Biochemist: The target is a cold-shock protein from Alphaproteobacteria: MQKGNVAWFSAGKGFGFITPEGSSEDIYINIKIVRDAGFEALESGQAVGYETGEGQDGRPSVVKLTLL

The starting design is an 81-residue minibinder: SSEIDYEAMVAFFMRVFERKYGGSSRMATKVLKKADEKGLDRFPQLGARAVENGDEEAQKEMEKIMDELVREVEEEEARSQ

Where do they meet?

Structural biologist: On target strands bearing the aromatics W8, F15, F17 and Y28, bordered by charged K13, E25, D26, D57 and R59. Binder helix 1 lays Y6, V10 and M14 on these rings, helix 2 covers target W8, and helix 3 reaches target K13. All structures and binding outcomes here are computed, not measured.

Biochemist: Could the binder swaps E7→L and T29→R cost it some grip?

Structural biologist: Yes, the predicted grip loosens greatly. Originally, E7 in helix 1 hydrogen-bonds to target Y28 and S61, and T29 in helix 2 to target W8 and D26. This candidate cannot be placed reliably, so its contacts are unknown, though arginine may be too bulky there.

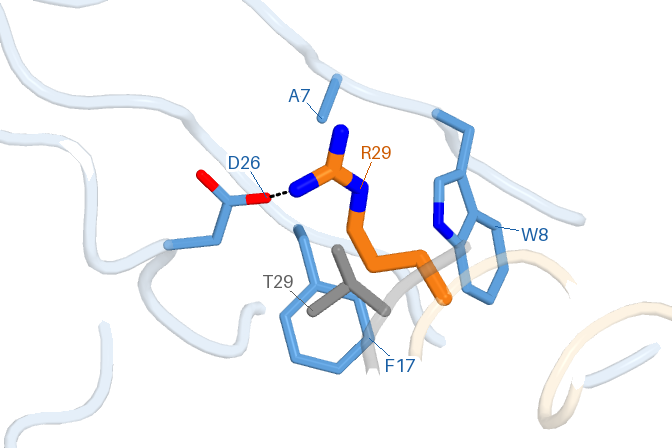
T29→R near target A7, W8, F17 and D26, with the old side chain gray, the new orange and target residues blue. Throughout, dashed lines are the polar contacts of just the one model drawn; the text follows the consensus of the predictions, so the two can differ.

Biochemist: If we make R26→Q and L32→I in helix 2, do we lose affinity?

Structural biologist: Yes, predicted affinity falls. Glutamine still rests against target S24, and isoleucine adds target F15 to leucine's W8 and F17. However, binder A11 leaves target D57, and binder E18 nears target E25, where like charges may repel.

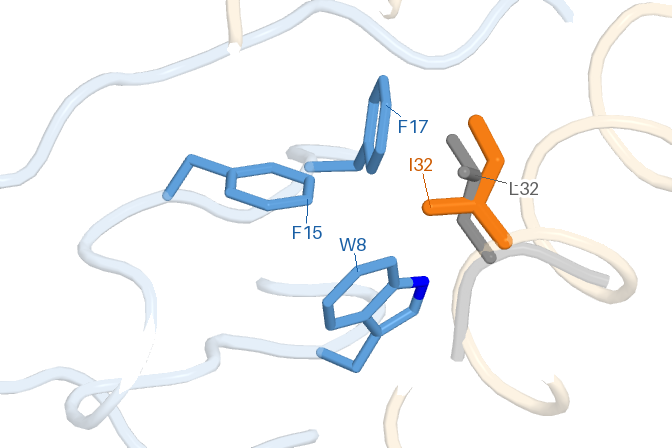
L32→I beside target W8, F15 and F17.

Biochemist: Is E7→F with E18→S favourable for binding?

Structural biologist: No, it is predicted to be very unfavourable. Phenylalanine lies against target Y28, G55, Q56 and S61 without glutamate's hydrogen bonds, while serine gives up E18's salt bridge to target R59. The added packing apparently cannot replace those polar contacts.

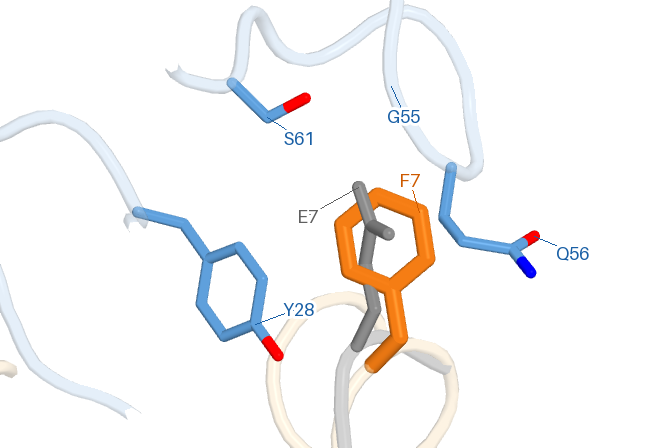
E7→F beside target Y28, G55, Q56 and S61.

Biochemist: Does the candidate with A11→S, P44→D and Q45→R lose affinity?

Structural biologist: No, it gains predicted affinity, and all three swaps enter the baseline, our best design so far. In helix 1, S11 hydrogen-bonds to target D57, which alanine only leaned against. In helix 3, P44 grazed target K13, whereas D44 forms a salt bridge with it, replacing binder D41's. Position 45 has no stable contact either way. No single swap can take the credit.

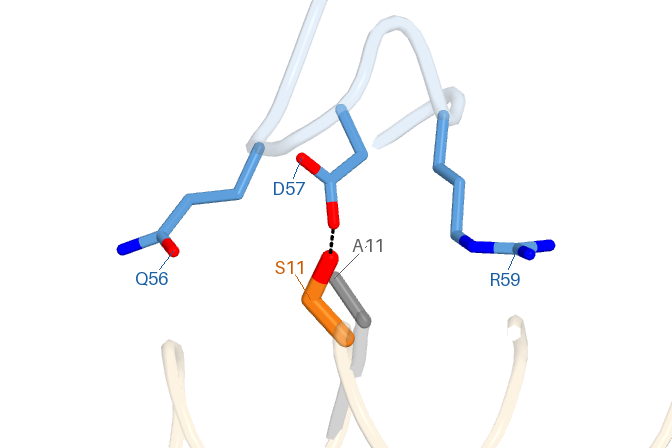
A11→S beside target Q56, D57 and R59.

Biochemist: With S11→L and L32→V, is binding stronger or weaker?

Structural biologist: Much weaker, as modelled. L11 trades the hydrogen bond to target D57 for contact with target Y28. V32 touches target F15 as well as W8 and F17, but hydrogen bonds from binder T29 and D36 to target W8 and S10 disappear, suggesting helix 2 sits differently.

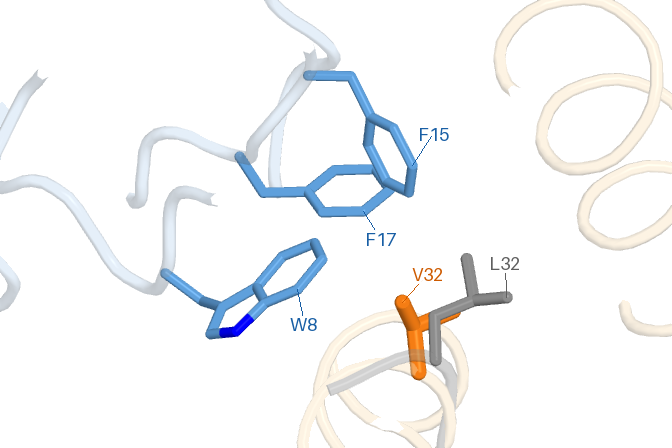
L32→V beside target W8, F15 and F17.

Biochemist: Could L32→I with K33→R loosen the grip?

Structural biologist: Yes, the computed grip loosens. Isoleucine again adds target F15, and arginine lies on target W8 as lysine did, but binder T29 loses its backbone hydrogen bond to that tryptophan. Touching more rings need not mean a better fit.

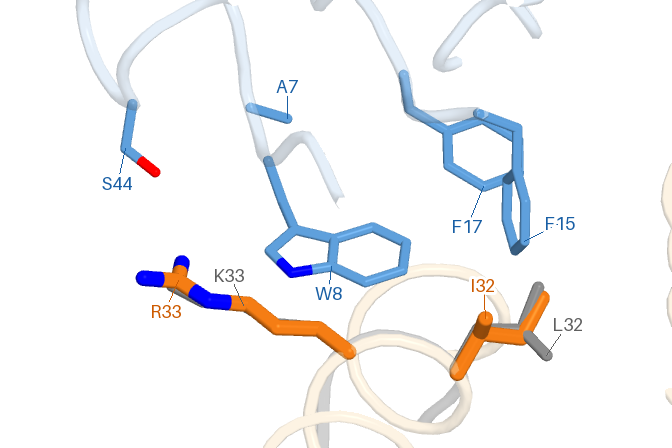
L32→I and K33→R beside target A7, W8, F15, F17 and S44.

Biochemist: If we make E7→D and L32→A, does affinity drop?

Structural biologist: Yes, it is predicted to drop. Where glutamate rested on target Y28 and Q56, aspartate hydrogen-bonds to target Y28 and N30 and pairs with target K32. Alanine keeps target W8 but no longer reaches F17, a loss that may outweigh the new bonds.

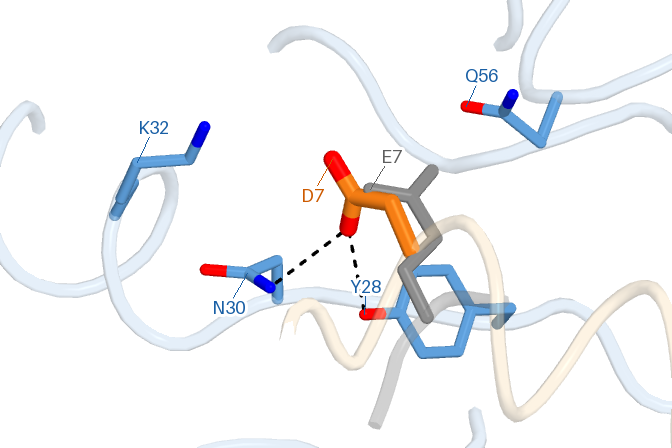
E7→D beside target Y28, N30, K32 and Q56.

Biochemist: Would S11→D, R15→G and T29→N favour binding?

Structural biologist: No, the prediction is strongly unfavourable. D11 pairs with target R59 but puts negative charge beside target D57, serine's former partner. Glycine removes R15's salt bridge to that same aspartate and may destabilize helix 1. N29 keeps threonine's partners and adds contact with target W8, so the helix 1 swaps look the likelier cause.

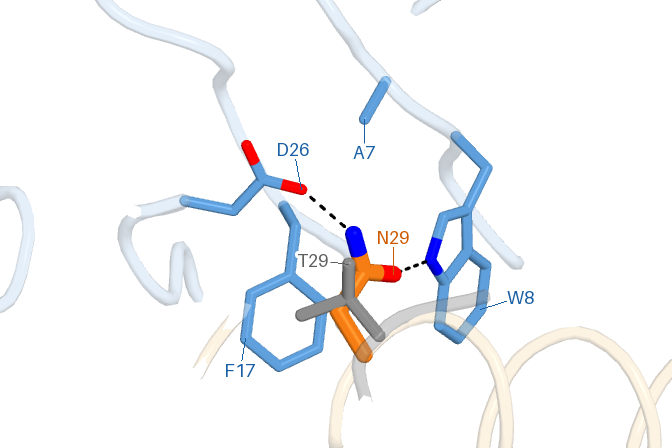
T29→N beside target A7, W8, F17 and D26.

Biochemist: Does the candidate carrying R26→Q, L32→F and K33→V lose affinity?

Structural biologist: Yes, predicted affinity is lost. Q26 gains a backbone hydrogen bond with target S24 but forfeits arginine's bonds to target S23 and D26. F32 touches target F15 instead of F17, and both it and V33 stay on target W8. Binder T29 and D36 also lose hydrogen bonds, so the cost may be shared.

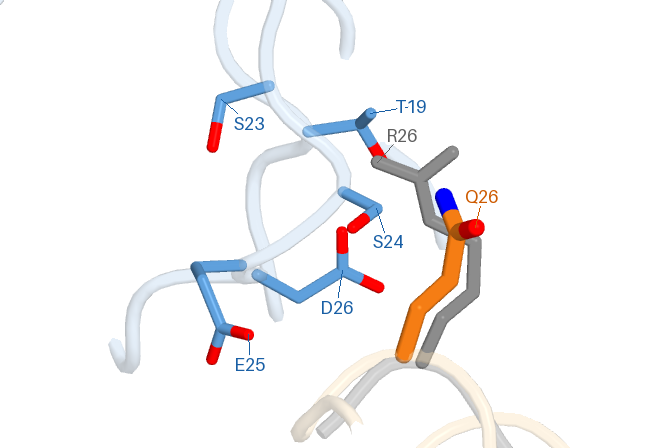
R26→Q beside target T19, S23, S24, E25 and D26.

Biochemist: Stronger or weaker with R15→Q and S25→R?

Structural biologist: Weaker, by prediction. Neutral glutamine cannot keep the salt bridge to target D57. In helix 2, R25 retains serine's bond to the backbone of target D26, but loses those to target E25 and lies against target R59, a potentially awkward positive neighbour.

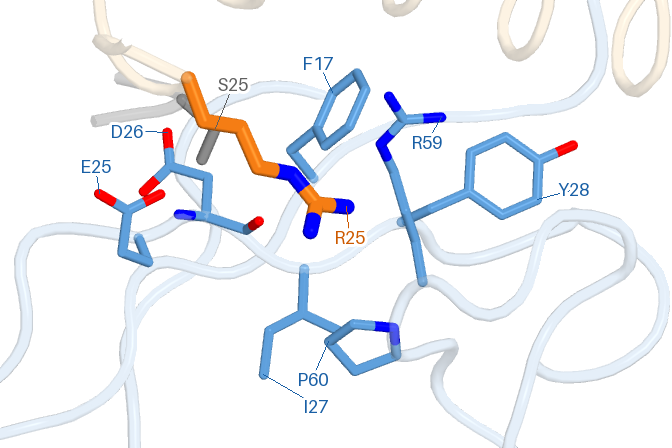
S25→R beside target F17, E25, D26, Y28 and R59.

Biochemist: Could S25→K and K33→Y cost some grip?

Structural biologist: Yes, the modelled grip slackens. K25 merely rests against target E25, where serine hydrogen-bonded to both E25 and D26. Y33 preserves the contact with target W8, which points tentatively to the missing hydrogen bonds.

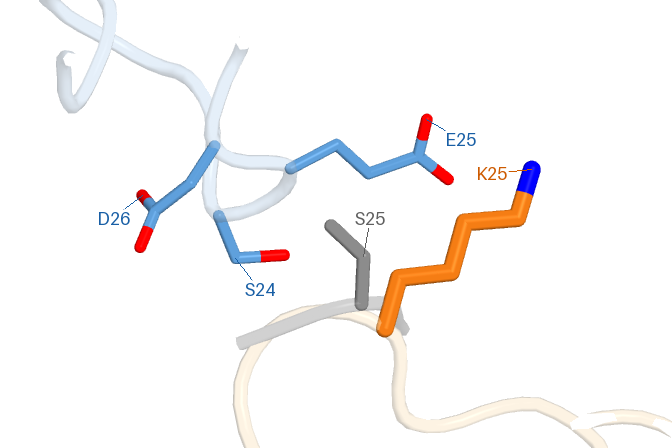
S25→K beside target S24, E25 and D26.

Biochemist: If we make S11→A and S25→T, do we lose affinity?

Structural biologist: No, predicted affinity is about the same, and the baseline stays. Threonine's hydroxyl reproduces serine's bonds to target E25 and D26. Alanine touches target Q56 and drops the hydrogen bond to D57, suggesting that bond is dispensable.

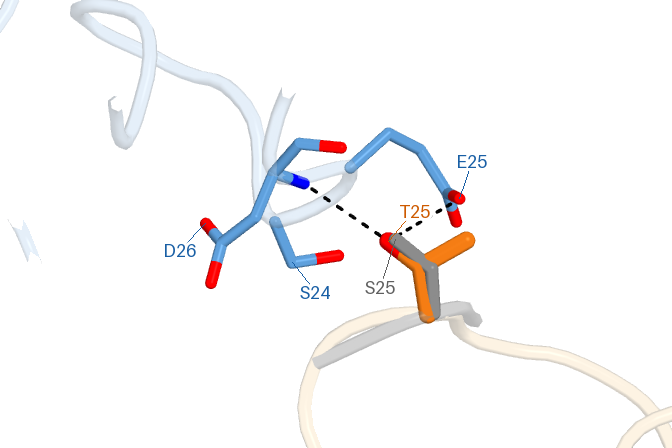
S25→T beside target S24, E25 and D26.

Biochemist: Is A8→P with T29→S a favourable change?

Structural biologist: Yes, it is predicted to be favourable, and both swaps join the baseline. S29 keeps threonine's contacts with target W8, F17 and D26 and adds a hydrogen bond to W8, perhaps because it fits more easily. P8, like alanine, only brushes target Q56, so the contacts reveal no role for it.

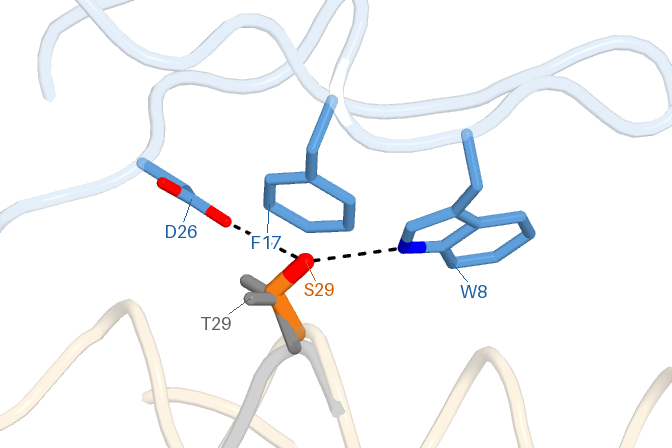
T29→S beside target W8, F17 and D26.

Biochemist: Does the E7→S, R26→S candidate lose affinity?

Structural biologist: Yes, the computed loss is large. E7 touched target Y28 and Q56 and paired with target K32, while R26 lay on target S24 and D26. Both serines hardly reach the surface. The binder shifts, its Y6 leaving target K13 and F15 for Y28, so the longer side chains may help hold its orientation.

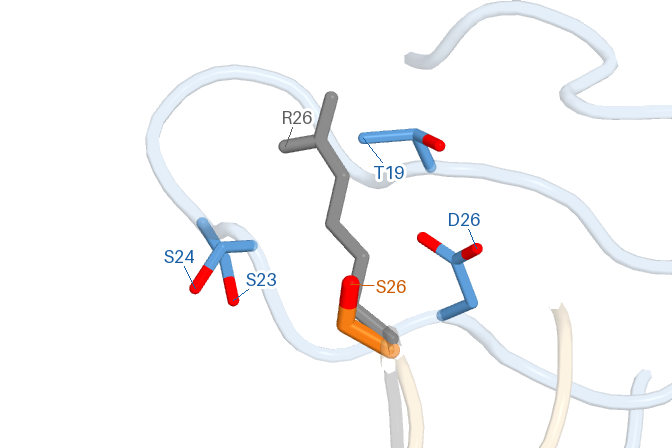
R26→S beside target T19, S23, S24 and D26.

Biochemist: Which describes binding with Y6→R, E7→Y and S25→A, stronger or weaker?

Structural biologist: Far weaker, in the prediction. R6 keeps tyrosine's partners, target K13 and F15, adding a hydrogen bond to the K13 backbone. Y7 gains bonds to target Y28, D57 and R59 but loses the salt bridge to target K32. A25 loses the hydroxyl bonds to target E25 and D26, and binder D36 loses its bridge to target K13. The losses apparently dominate.

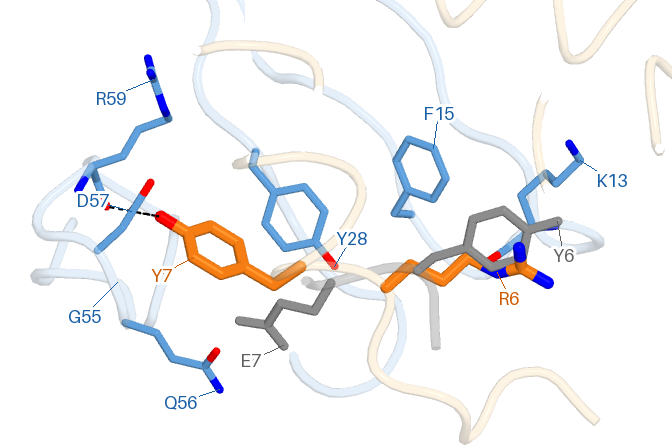
E7→Y and Y6→R beside target K13, F15, Y28, Q56, D57 and R59.

Biochemist: Could V10→M, S11→R and S29→N weaken the grip?

Structural biologist: Yes, the predicted grip weakens sharply. M10 keeps valine's contacts with target F15 and Y28. R11 touches target D57 without serine's hydrogen bond, and binder R15 loses its salt bridge there, possibly through crowding. N29 still bonds to target W8 and D26 but lacks the backbone bond to W8.

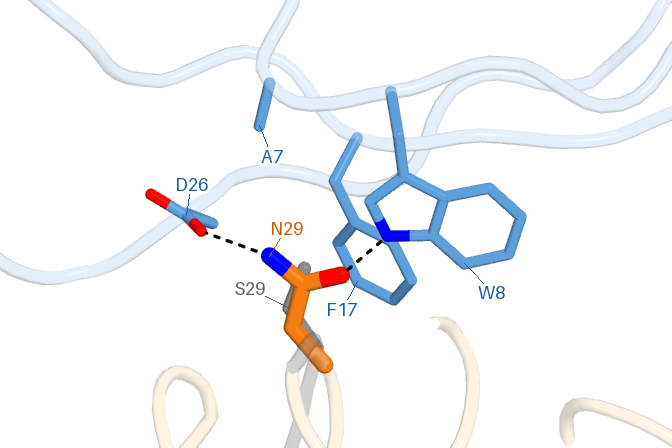
S29→N beside target A7, W8, F17 and D26.

Biochemist: If we make M9→F and K33→S, does affinity fall?

Structural biologist: No, predicted affinity rises, and both swaps enter the baseline. Position 9 in helix 1 has no lasting target contact before or after, and S33 touches target W8 as lysine did. Binder E7 and M14 actually lose their packing against target Y28 and F17, respectively. The contacts do not explain this gain.

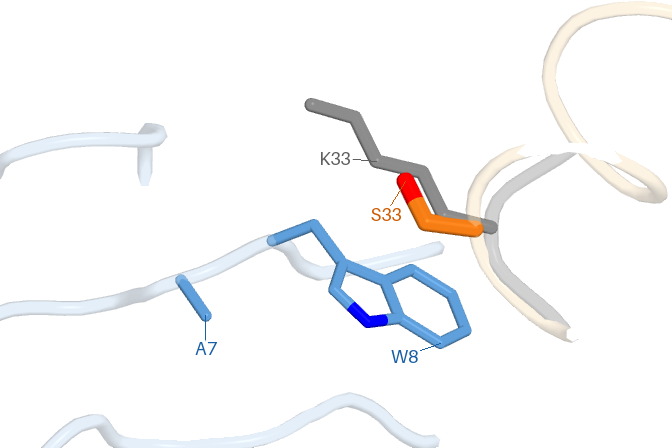
K33→S beside target A7 and W8.

Biochemist: Which design is best overall?

Structural biologist: The one carrying A8→P, M9→F, A11→S, T29→S, K33→S, P44→D and Q45→R: SSEIDYEPFVSFFMRVFERKYGGSSRMASKVLSKADEKGLDRFDRLGARAVENGDEEAQKEMEKIMDELVREVEEEEARSQ

It is predicted to bind far better than the start, with a confidently modelled interface.

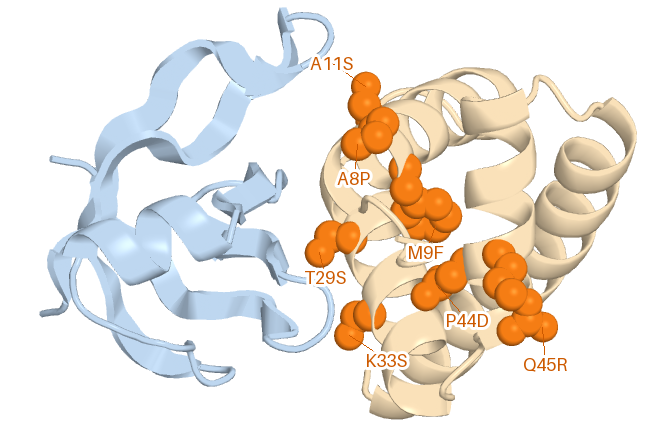
The final complex, with the target pale blue, the binder pale orange and side chains that differ from the start as orange spheres.

Biochemist: What does this target want from a binder?

Structural biologist: The predictions favour covered aromatics surrounded by matched polar contacts, although grouped swaps leave each position's preference an inference. Binder Y6 and V10 cover target F15, and L32 spans target W8 and F17. Around them, binder R15 and R26 pair with target D57 and D26, binder E18 with target R59, and binder D36 and D44 with target K13. Small side chains suit the close approaches: serine or alanine at binder position 11, serine or threonine at 25, and serine at 29 and 33.

The predictions discourage bulky residues at 11, 25 and 29, removing those charge pairs, and replacing binder L32. Every candidate replacing binder E7 also fares worse, so glutamate looks worth keeping there, even though it is not among the final design's steady contacts.